# Reshaping a Minibinder, One Step at a Time

The target is an Erythromycin biosynthesis protein CIII-like C-terminal domain-containing protein from Micromonosporaceae. Every structure and every verdict below was computed; no binding was measured.

Target sequence: MLVTLGTLVNRKELLTRVLAELARIPVDCVLAAGDRAAEIAAHAPAHVQVQPFADLGRLAASCTALICHGGFGSILHAVVHGLPVTVLPYNADQEWNAERMRAIGAGRRVGWDELGDGALAAAVEEMHSPPPLRAARLLAAELGSMPSPDQVADLLTAEIGATR

Starting binder sequence, the first reference: MKEKAEKALIDILREYPGKIPKTDYRFQLLFGLWLFRLAESKIFSEEFRKEIKEILKELQERYRKK

This is the structural model for those sequences.
Amino acid sequence: MLVTLGTLVNRKELLTRVLAELARIPVDCVLAAGDRAAEIAAHAPAHVQVQPFADLGRLAASCTALICHGGFGSILHAVVHGLPVTVLPYNADQEWNAERMRAIGAGRRVGWDELGDGALAAAVEEMHSPPPLRAARLLAAELGSMPSPDQVADLLTAEIGATR
Amino acid sequence: MKEKAEKALIDILREYPGKIPKTDYRFQLLFGLWLFRLAESKIFSEEFRKEIKEILKELQERYRKK
């Protein structure tokens, strides 16, 4: 399982709260902790691998689920790789993404105020079940049917050539 | 000439958020993710990517109160 919080890794208190919850969840995971990785790793349990950066494109292919803050970059990588997400949203844009992933059935929202209540463990367990995985796969296929950046660029080039 | 093609696409995309039904959470997310992919691609000019980011913000603002 991959855990990425974007710029929230600059908030040591939030990283510490997340690490404490991950310690109670018996799922091997990678935590992307930014510049705090060495500091956080000193207190990490054996099943939590702390890294400064996680290559989402590489690690997502070998992961079963994602925990994230709900940023577009993290959600995009989850969808591209057909991963269910547990979202810990901190701002309104992240809440927007979390609600849509939940409504689609490929995500679960956990509030920061719910950490310590077992909500994260319950969400992780649910996100490893067949229904969210199926929903995430369908979403991946739908995104993959939309024009890629390369295809869009080719269309723009063809319009330029056609107008000559 | 490339600027003209990019501007035409931006004009089309800028109007599109208003055409998505408020209950269509799936397409709202898919369109938002697709816009984000374009905005992160260095194939496009910096100005094009900035305009796409603005459209993405407009999409989220339009449906924030759901």

## Step 1: L29V, L33Q and L59N

It was through L29V, L33Q and L59N that the binder was modified, and its predicted affinity for the target fell. Leu29 and Leu33 sat on helix 2, Leu59 on helix 3. Val29 kept its predecessor's contacts with the target's Arg100, Met101 and Ile104. Leu33 had rested against the target's Phe72, Ile75, Leu76 and Val79; Gln33 kept only Ile75 and Leu76, adding a side-chain hydrogen bond to the backbone of Leu76. Asn59 lost Leu59's contact with the target's Trp96. Placing polar groups where leucines had met greasy residues probably cost more than one hydrogen bond returned, though the edits were not tested separately. The reference stayed as it was.

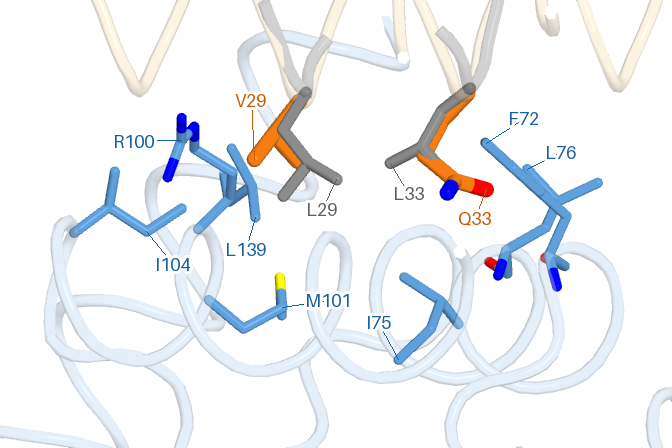
Close-up of L29V and L33Q, with the old side chains in gray, the new ones in orange, and target residues including Ile75, Leu76, Arg100 and Ile104 in blue. The close-ups each come from a single predicted structure, whose polar contacts are dashed; the text goes by what most predictions agree on, which may be fewer bonds.

## Step 2: K2L and Q28L

In the event of K2L and Q28L, affinity for the target was predicted to stay put. Lys2, in the loop at the start of the chain, had touched the target's Ile160, and Leu2 made no lasting contact. On helix 2, Gln28 had lain against the target's Trp96 and Arg100 and hydrogen-bonded to Arg100. Leu28 kept only Trp96. Elsewhere, the binder's Phe48 picked up the target's Leu156. Leucine cannot replace a side-chain hydrogen bond, but it does suit an aromatic neighbor, which may be why the loss went unpunished. The reference was kept.

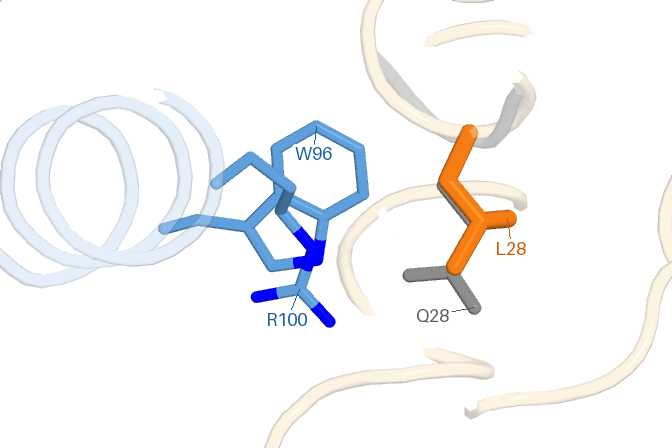
Close-up of Q28L beside the target's Trp96 and Arg100.

## Step 3: L33K, I43K and Y63I

If L33K, I43K and Y63I were introduced together, the predicted verdict for binding was a large impairment. In the reference, Leu33 filled a greasy patch formed by the target's Phe72, Ile75, Leu76 and Val79. Ile43, in the loop after helix 2, touched the target's Asp150, and the backbone of Tyr63, in the loop after helix 3, hydrogen-bonded to Arg100. With all three edits, the model could not place the binder reliably, so there are no new contacts to read. A charged lysine at position 33 would be a poor match for that patch and is a plausible contributor, but the trio cannot be untangled. The reference did not change.

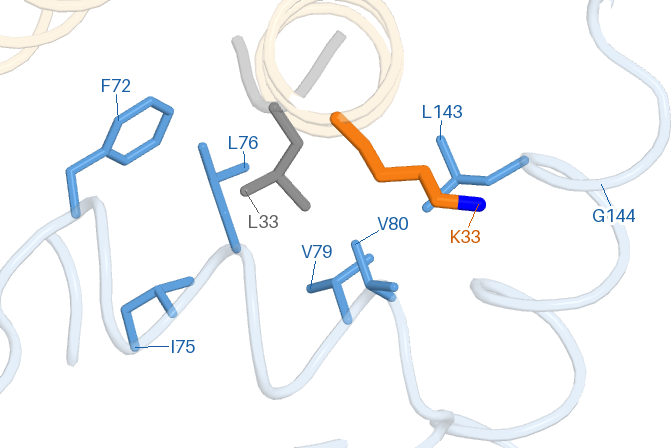
Close-up of L33K near the target's Phe72, Ile75, Leu76 and Val79.

## Step 4: L29W and G32F

L29W and G32F made predicted binding no different. Both positions lie on helix 2. Trp29 kept the target's Arg100, Met101 and Ile104 and reached Ile75, Trp96 and Asn97 as well. Gly32 had only grazed the target's Phe72, whereas Phe32 lay against both Phe72 and Trp96. Yet Tyr25 let go of Arg100, and Arg26 lost its packing against Ile104 and Glu142. The new aromatic contacts may simply have been offset by those losses nearby. The reference carried on unchanged.

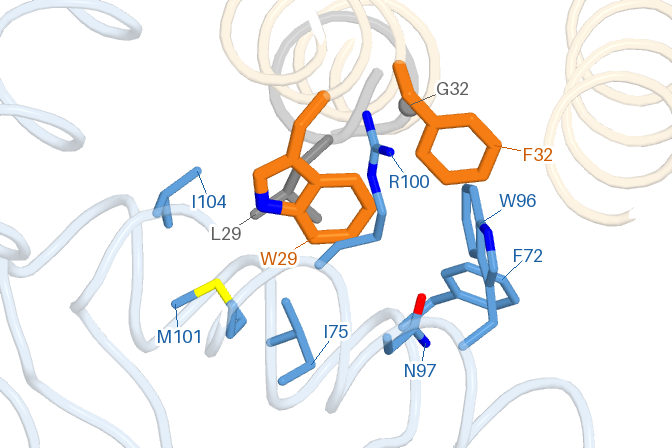
Close-up of L29W and G32F among the target's Phe72, Trp96, Arg100 and Met101.

## Step 5: Y25I and F44L

Binding was evaluated for Y25I and F44L, which by prediction neither helped nor hurt it. Tyr25, near the start of helix 2, had touched the target's Glu99, Arg100 and Ala103; Ile25 held only Arg100. Phe44, in the loop after helix 2, had covered the target's Pro149, Val152, Ala153 and Leu156, while the smaller Leu44 reached only Ala153. Some cover came back from other binder residues: Glu6 met Leu156, and Ile43 met Pro149 and Ala153. That compensation may explain the flat result. The reference stood.

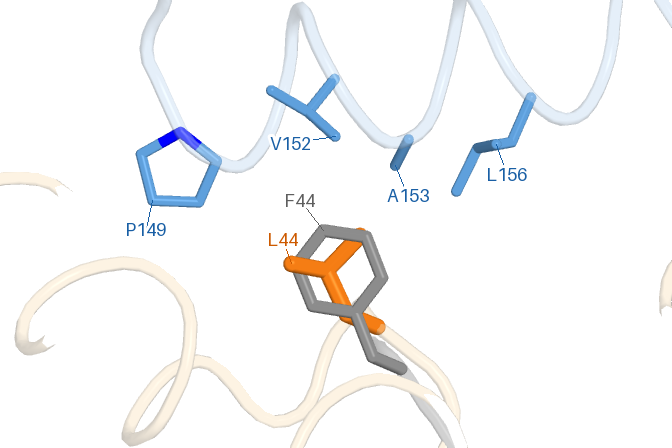
Close-up of F44L against the target's Pro149, Val152, Ala153 and Leu156.

## Step 6: K2F, Q60M and Y63H

The effect of K2F, Q60M and Y63H on binding, judged against the reference, was a predicted improvement. Phe2 kept Lys2's contact with the target's Ile160. On helix 3, Gln60 had packed against the target's Phe72, Asp93 and Trp96, and its side chain had hydrogen-bonded to the backbone of Asp93. Met60 gave up that bond but kept all three packing contacts, along with its own backbone's hydrogen bond to Trp96. His63 preserved the backbone hydrogen bond to Arg100. Methionine is the greasier partner for Phe72 and Trp96, which may have helped, although no single edit can claim the gain. All three were carried into the new reference.

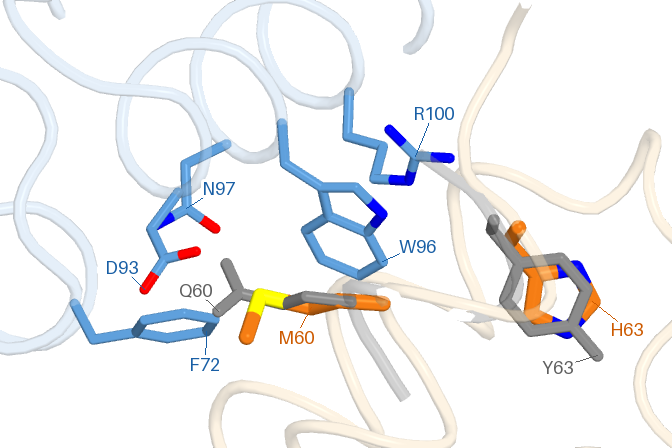
Close-up of Q60M and Y63H near the target's Phe72, Asp93, Trp96 and Arg100.

## Step 7: L29M and L56Q

It was through L29M and L56Q that the binder was modified, and its predicted affinity for the target held steady. Met29 retained the target's Arg100, Met101 and Ile104 and extended to Ile75 and Asn97. On helix 3, Gln56 touched the target's Phe72, just as Leu56 had. Methionine is flexible and greasy like leucine, so position 29 probably changed little in character. The extra contacts brought no visible benefit, and the reference remained.

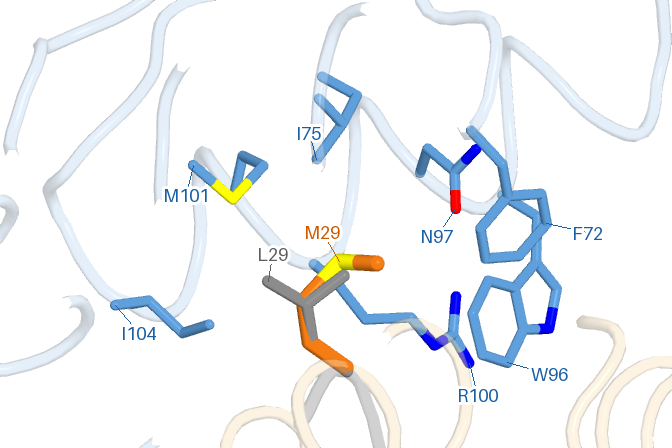
Close-up of L29M beside the target's Ile75, Asn97, Arg100 and Met101.

## Step 8: Y25A, F36Y and H63F

In the event of Y25A, F36Y and H63F, affinity for the target was again predicted to stay put. Ala25 kept Arg100 but lost the target's Ala103, which Tyr25 had also touched. On helix 2, Tyr36 made the same contacts as Phe36, with the target's Phe72, Gly73 and Leu76. Phe63 kept the hydrogen bond to Arg100, as expected of a bond made by the binder's backbone rather than its side chain. Tyrosine preserves phenylalanine's aromatic ring, a likely reason position 36 took the swap quietly. The reference was not replaced.

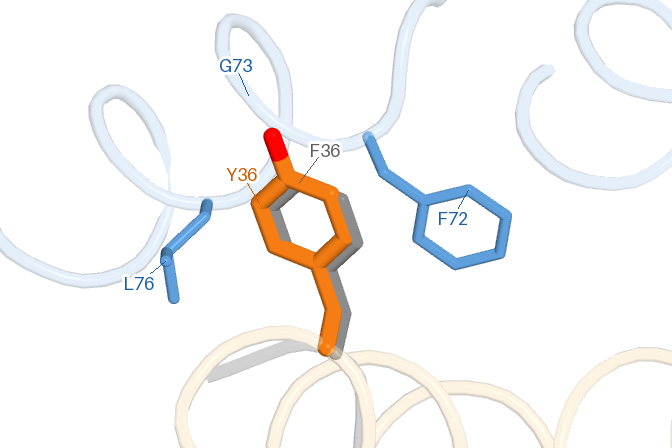
Close-up of F36Y over the target's Phe72, Gly73 and Leu76.

## Step 9: R26K and R37W

If R26K and R37W were introduced, the predicted verdict for binding was no change. Arg26, on helix 2, formed a salt bridge with the target's Glu142 and rested on Ile104. Lys26 did both and packed against Glu142 too. Further along the helix, Trp37 kept Arg37's contacts with the target's Leu76 and Pro149 and added Ser148. Lysine carries the same positive charge as arginine, which probably explains why the salt bridge survived. The reference held its place.

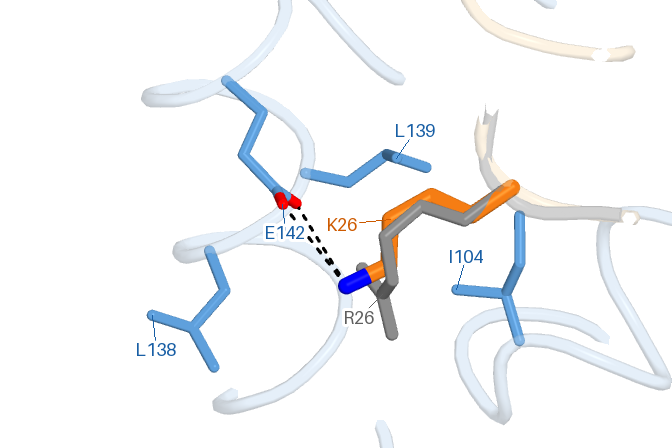
Close-up of R26K facing the target's Ile104 and Glu142.

## Step 10: Y25N, L29P and L30K

Y25N, L29P and L30K made predicted binding far weaker. Asn25 exchanged Tyr25's packing on the target's Arg100 and Ala103 for a side-chain hydrogen bond to the backbone of Ala103. Pro29 kept Arg100 and Ile104 but lost Met101. Leu30 had nestled against the target's Leu139, Glu142 and Leu143; Lys30 touched Glu142 and Met146 instead. Farther away, Met60 and His63 lost their backbone hydrogen bonds to Trp96 and Arg100. Proline within a helix tends to disturb it, and lysine is a poor partner for leucines, so either may have contributed. The reference was untouched.

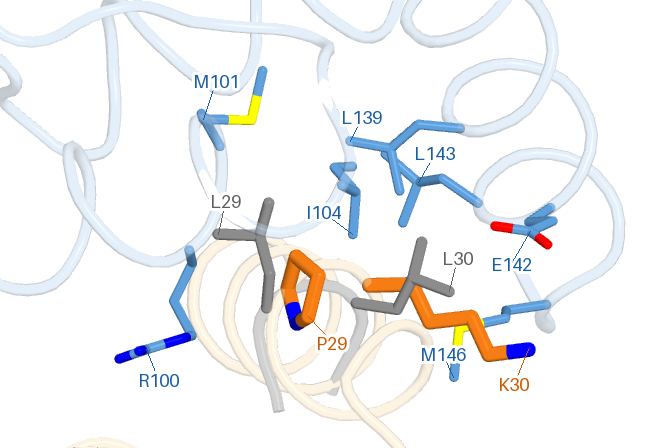
Close-up of L29P and L30K near the target's Met101, Leu139, Glu142 and Leu143.

## Step 11: A5S, L29Y and F36A

Binding was evaluated for A5S, L29Y and F36A, which were predicted to hurt it. On helix 1, Ala5 had only brushed the target's Leu156 and Glu159, and Ser5 settled against Leu156. Tyr29 kept Leu29's contacts and added the target's Trp96 and Asn97, with a hydrogen bond to Asn97. Ala36, by contrast, held only Phe72, losing the Gly73 and Leu76 contacts of Phe36. The small alanine probably left part of that surface uncovered, though the edits came as a set. The reference stayed in force.

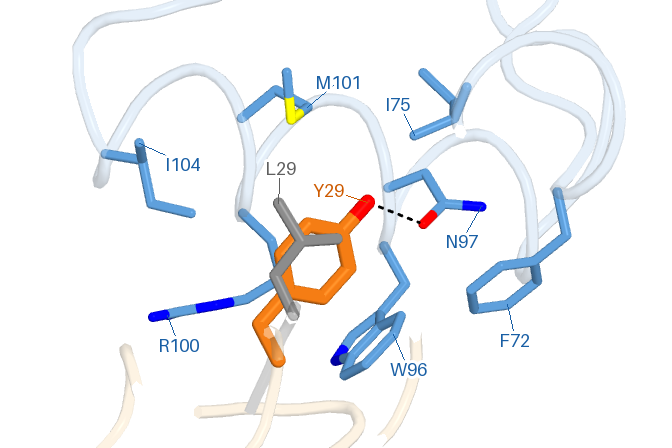
Close-up of L29Y near the target's Trp96, Asn97, Arg100 and Met101.

## Step 12: W34F and K65N

The effect of W34F and K65N on binding, judged against the reference, was a predicted improvement. On helix 2, Trp34 had packed against the target's Met146 and Pro147, with a side-chain hydrogen bond to the backbone of Pro147. Phe34 gave up that bond, kept both packing contacts and added Val152. Lys65, in the loop near the end of the chain, had made no steady contact. Asn65 hydrogen-bonded through its side chain to the backbone of the target's Glu95, bonded to Arg100 and packed against Glu99. Removing a positive charge close to Arg100 may have helped, but the two edits were never separated. Both entered the new reference.

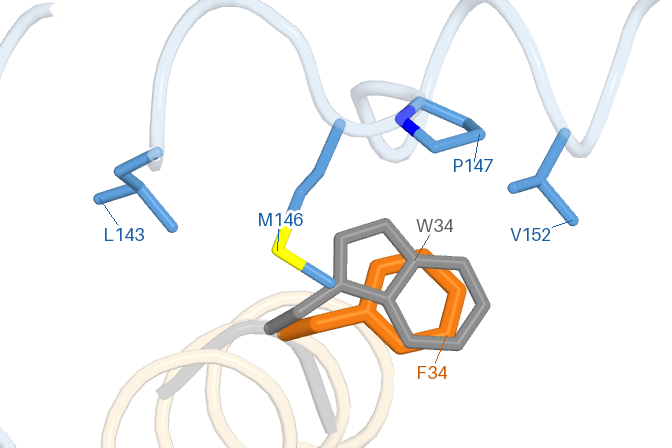
Close-up of W34F against the target's Met146, Pro147 and Val152.

## Step 13: Y25P and I43L

It was through Y25P and I43L that the binder was modified, and its predicted affinity for the target held steady. Pro25 touched the target's Arg100 and Ala103, just as Tyr25 had. Leu43 kept Ile43's contacts with the target's Pro149 and Asp150 and gained Ala153. Leucine and isoleucine are close in size and greasiness, so little change at position 43 is unsurprising. The reference was retained.

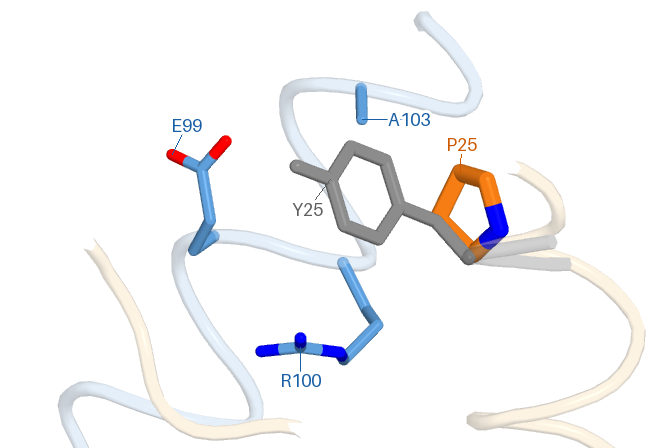
Close-up of Y25P beside the target's Arg100 and Ala103.

## Step 14: Y25P and I55V

In the event of Y25P and I55V, affinity for the target was predicted to stay put. Pro25 again matched Tyr25's contacts with the target's Arg100 and Ala103. Ile55, on helix 3, had no steady contact with the target, and neither did Val55. Gln28 lost its packing against Arg100, with no visible penalty. Swapping one greasy side chain for a slightly smaller one away from the target probably mattered little. The reference went forward as before.

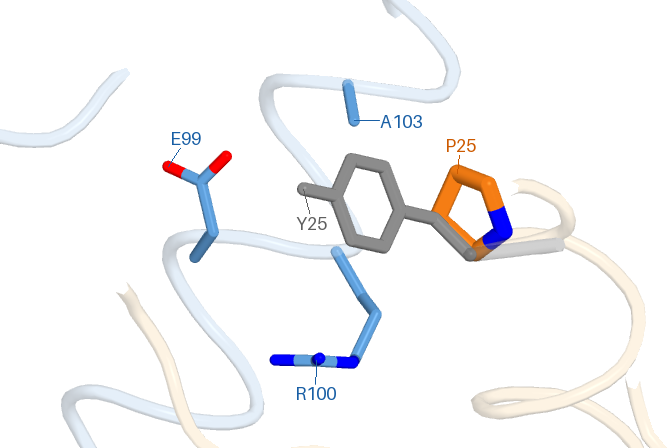
Close-up of Y25P, paired here with I55V, near the target's Glu99, Arg100 and Ala103.

## Step 15: Y25P, F36Y and R37Q

If Y25P, F36Y and R37Q were introduced, the predicted verdict for binding was no change. All three newcomers reproduced the contacts they inherited: Pro25 with the target's Arg100 and Ala103, Tyr36 with Phe72, Gly73 and Leu76, and Gln37 with Leu76 and Pro149. Arg37 had made no salt bridge in the reference, so its charge was probably dispensable. The reference was the same afterward.

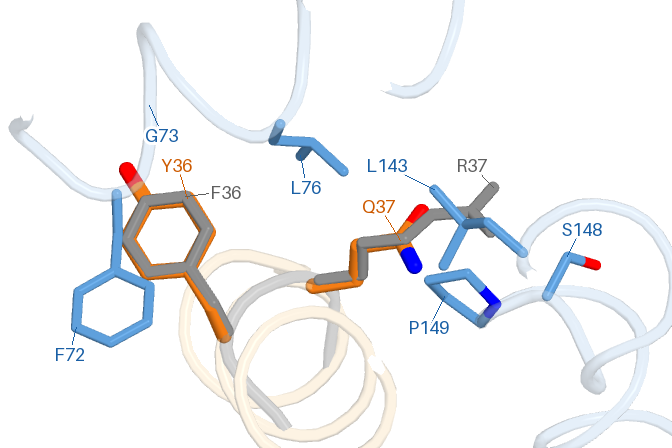
Close-up of F36Y and R37Q near the target's Phe72, Leu76 and Pro149.

## Step 16: Y25F, L29R and F36I

Y25F, L29R and F36I made predicted binding far weaker. In the reference, Tyr25 met the target's Arg100 and Ala103, Leu29 met Arg100, Met101 and Ile104, and Phe36 met Phe72, Gly73 and Leu76. The edited binder could not be placed with any confidence, so its contacts say nothing about the cause. Arg29 would bring a positive charge toward the target's own Arg100, a likely source of repulsion, but the other two edits cannot be cleared. The reference survived.

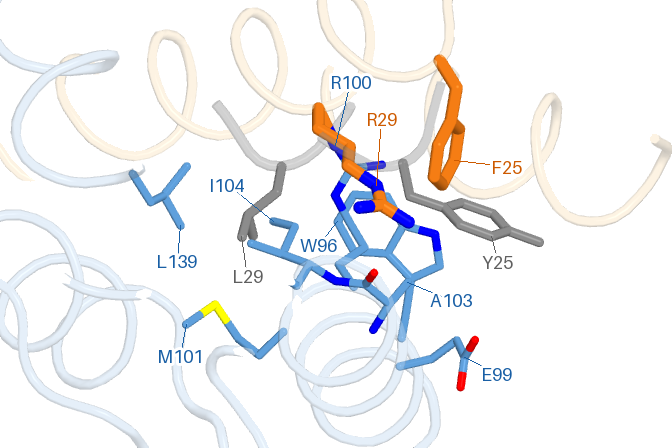
Close-up of Y25F and L29R near the target's Arg100, Met101, Ala103 and Ile104.

## Step 17: A5E and L38F

Binding was evaluated for A5E and L38F, which by prediction neither helped nor hurt it. Ala5 had touched the target's Glu159, while Glu5 contacted Leu156 instead. On helix 2, Phe38 kept Leu38's contacts with the target's Pro149 and Val152 and added Ser148. Around them, Phe2 gained Ala153 and Leu156, Phe34 lost Val152 and Phe44 lost Leu156. These gains and losses may have roughly cancelled. The reference did not move.

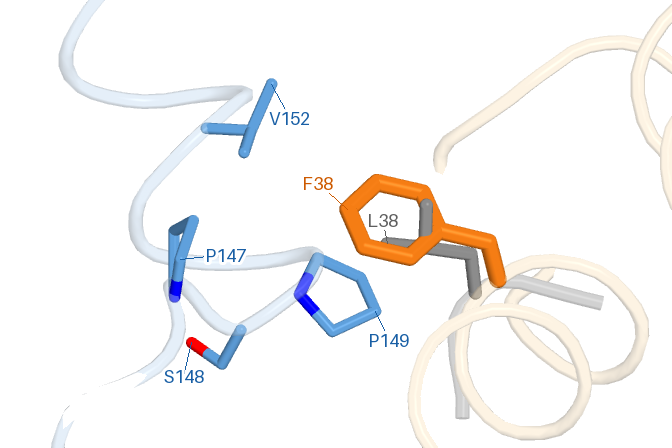
Close-up of L38F against the target's Ser148, Pro149 and Val152.

## Step 18: Q28E, L30Q and M60G

The effect of Q28E, L30Q and M60G on binding, judged against the reference, was a large predicted reduction. Gln28 had packed on the target's Trp96 and Arg100 and hydrogen-bonded to Arg100; Glu28 touched only Phe72. Leu30 had covered the target's Leu139, Glu142, Leu143 and Met146, whereas Gln30 kept Leu143 and Met146 and hydrogen-bonded to Ser145. Gly60 made only faint contact with Phe72 and Asp93 and lost Trp96. The whole binder also shifted on the target. Glycine has no side chain to replace methionine's packing, which probably contributed, but the blame cannot be divided. The reference persisted.

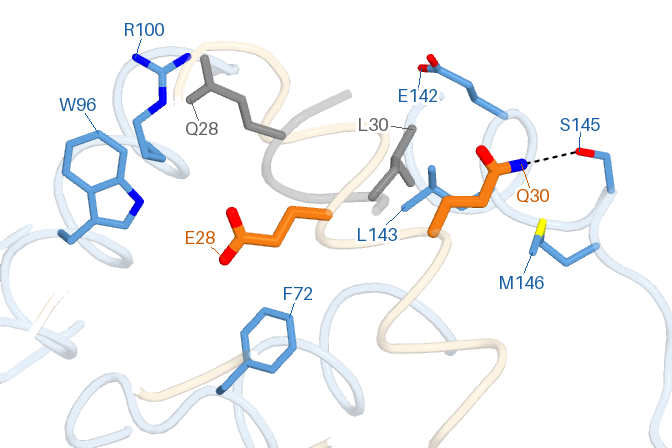
Close-up of Q28E and L30Q near the target's Trp96, Arg100, Leu143 and Ser145.

## Step 19: L33M and L56F

It was through L33M and L56F that the binder was modified, and its predicted affinity for the target fell. Met33 kept Leu33's contacts with the target's Ile75, Leu76 and Val79 and added Leu143. Phe56 still touched the target's Phe72, as Leu56 had. Nothing was lost at either position, so the contacts do not explain the decline. The reference remained the design from step 12.

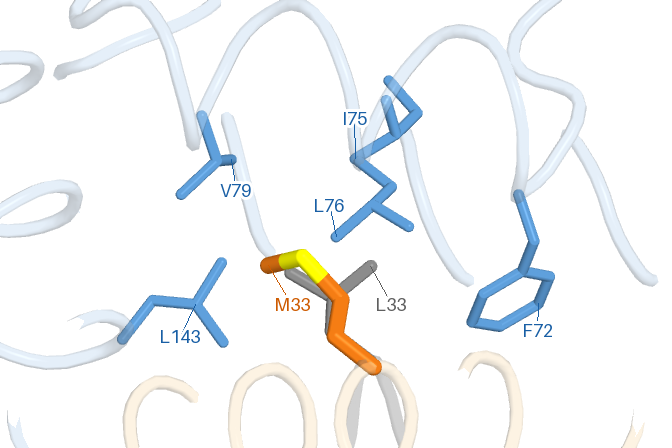
Close-up of L33M near the target's Ile75, Leu76, Val79 and Leu143.

## The final design

The best design overall was therefore the step 12 reference, which combined K2F, Q60M, Y63H, W34F and K65N. It was predicted to bind far better than the starting design.

Final binder sequence: MFEKAEKALIDILREYPGKIPKTDYRFQLLFGLFLFRLAESKIFSEEFRKEIKEILKELMERHRNK

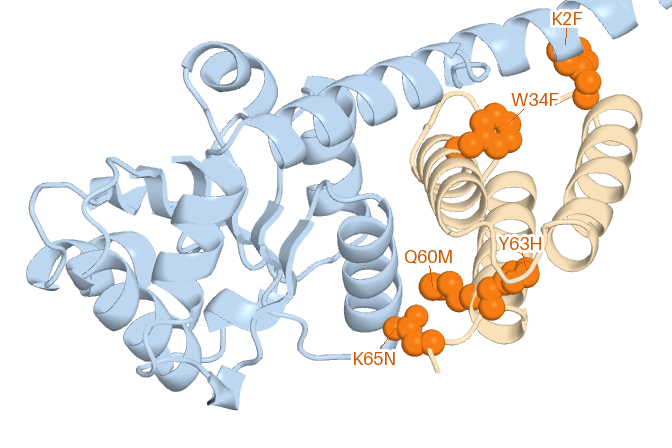
The whole final complex, with the target in pale blue, the binder in pale orange, and side chains that differ from the start shown as orange spheres.

## What this target wants from a binder

The predictions favor a greasy face on helix 2. Position 33 is best left as leucine, facing the target's Ile75, Leu76 and Val79: glutamine, lysine and even methionine all appeared in designs that lost ground, though always with other edits. Leucine also looks right at position 30, against Leu139, Leu143 and Met146, since the sets containing lysine or glutamine there fell far behind. Position 36 favors an aromatic ring over Phe72 and Leu76. Tyrosine served as well as phenylalanine, while alanine and isoleucine appeared only in losing sets.

Position 29 accepted methionine, and tryptophan alongside G32F, but extra contacts there never produced a predicted gain. Proline and arginine are best avoided, as both came with large losses. Phenylalanine at 34, methionine at 60 and asparagine at 65 belong to the best design, yet each arrived in company, so their separate worth is unknown. Glycine at 60 looks risky.

Charge matters at position 26, where arginine or lysine can pair with the target's Glu142. Near the target's Arg100, position 28 tolerated leucine in place of glutamine, while glutamate appeared only in a set that failed badly. Positions 25 and 37 are more forgiving: 25 took isoleucine, alanine and proline without predicted cost, and 37 took tryptophan and glutamine. Overall, the predictions favor keeping the greasy core intact, keeping positive charge out of it, and looking for gains around its edges.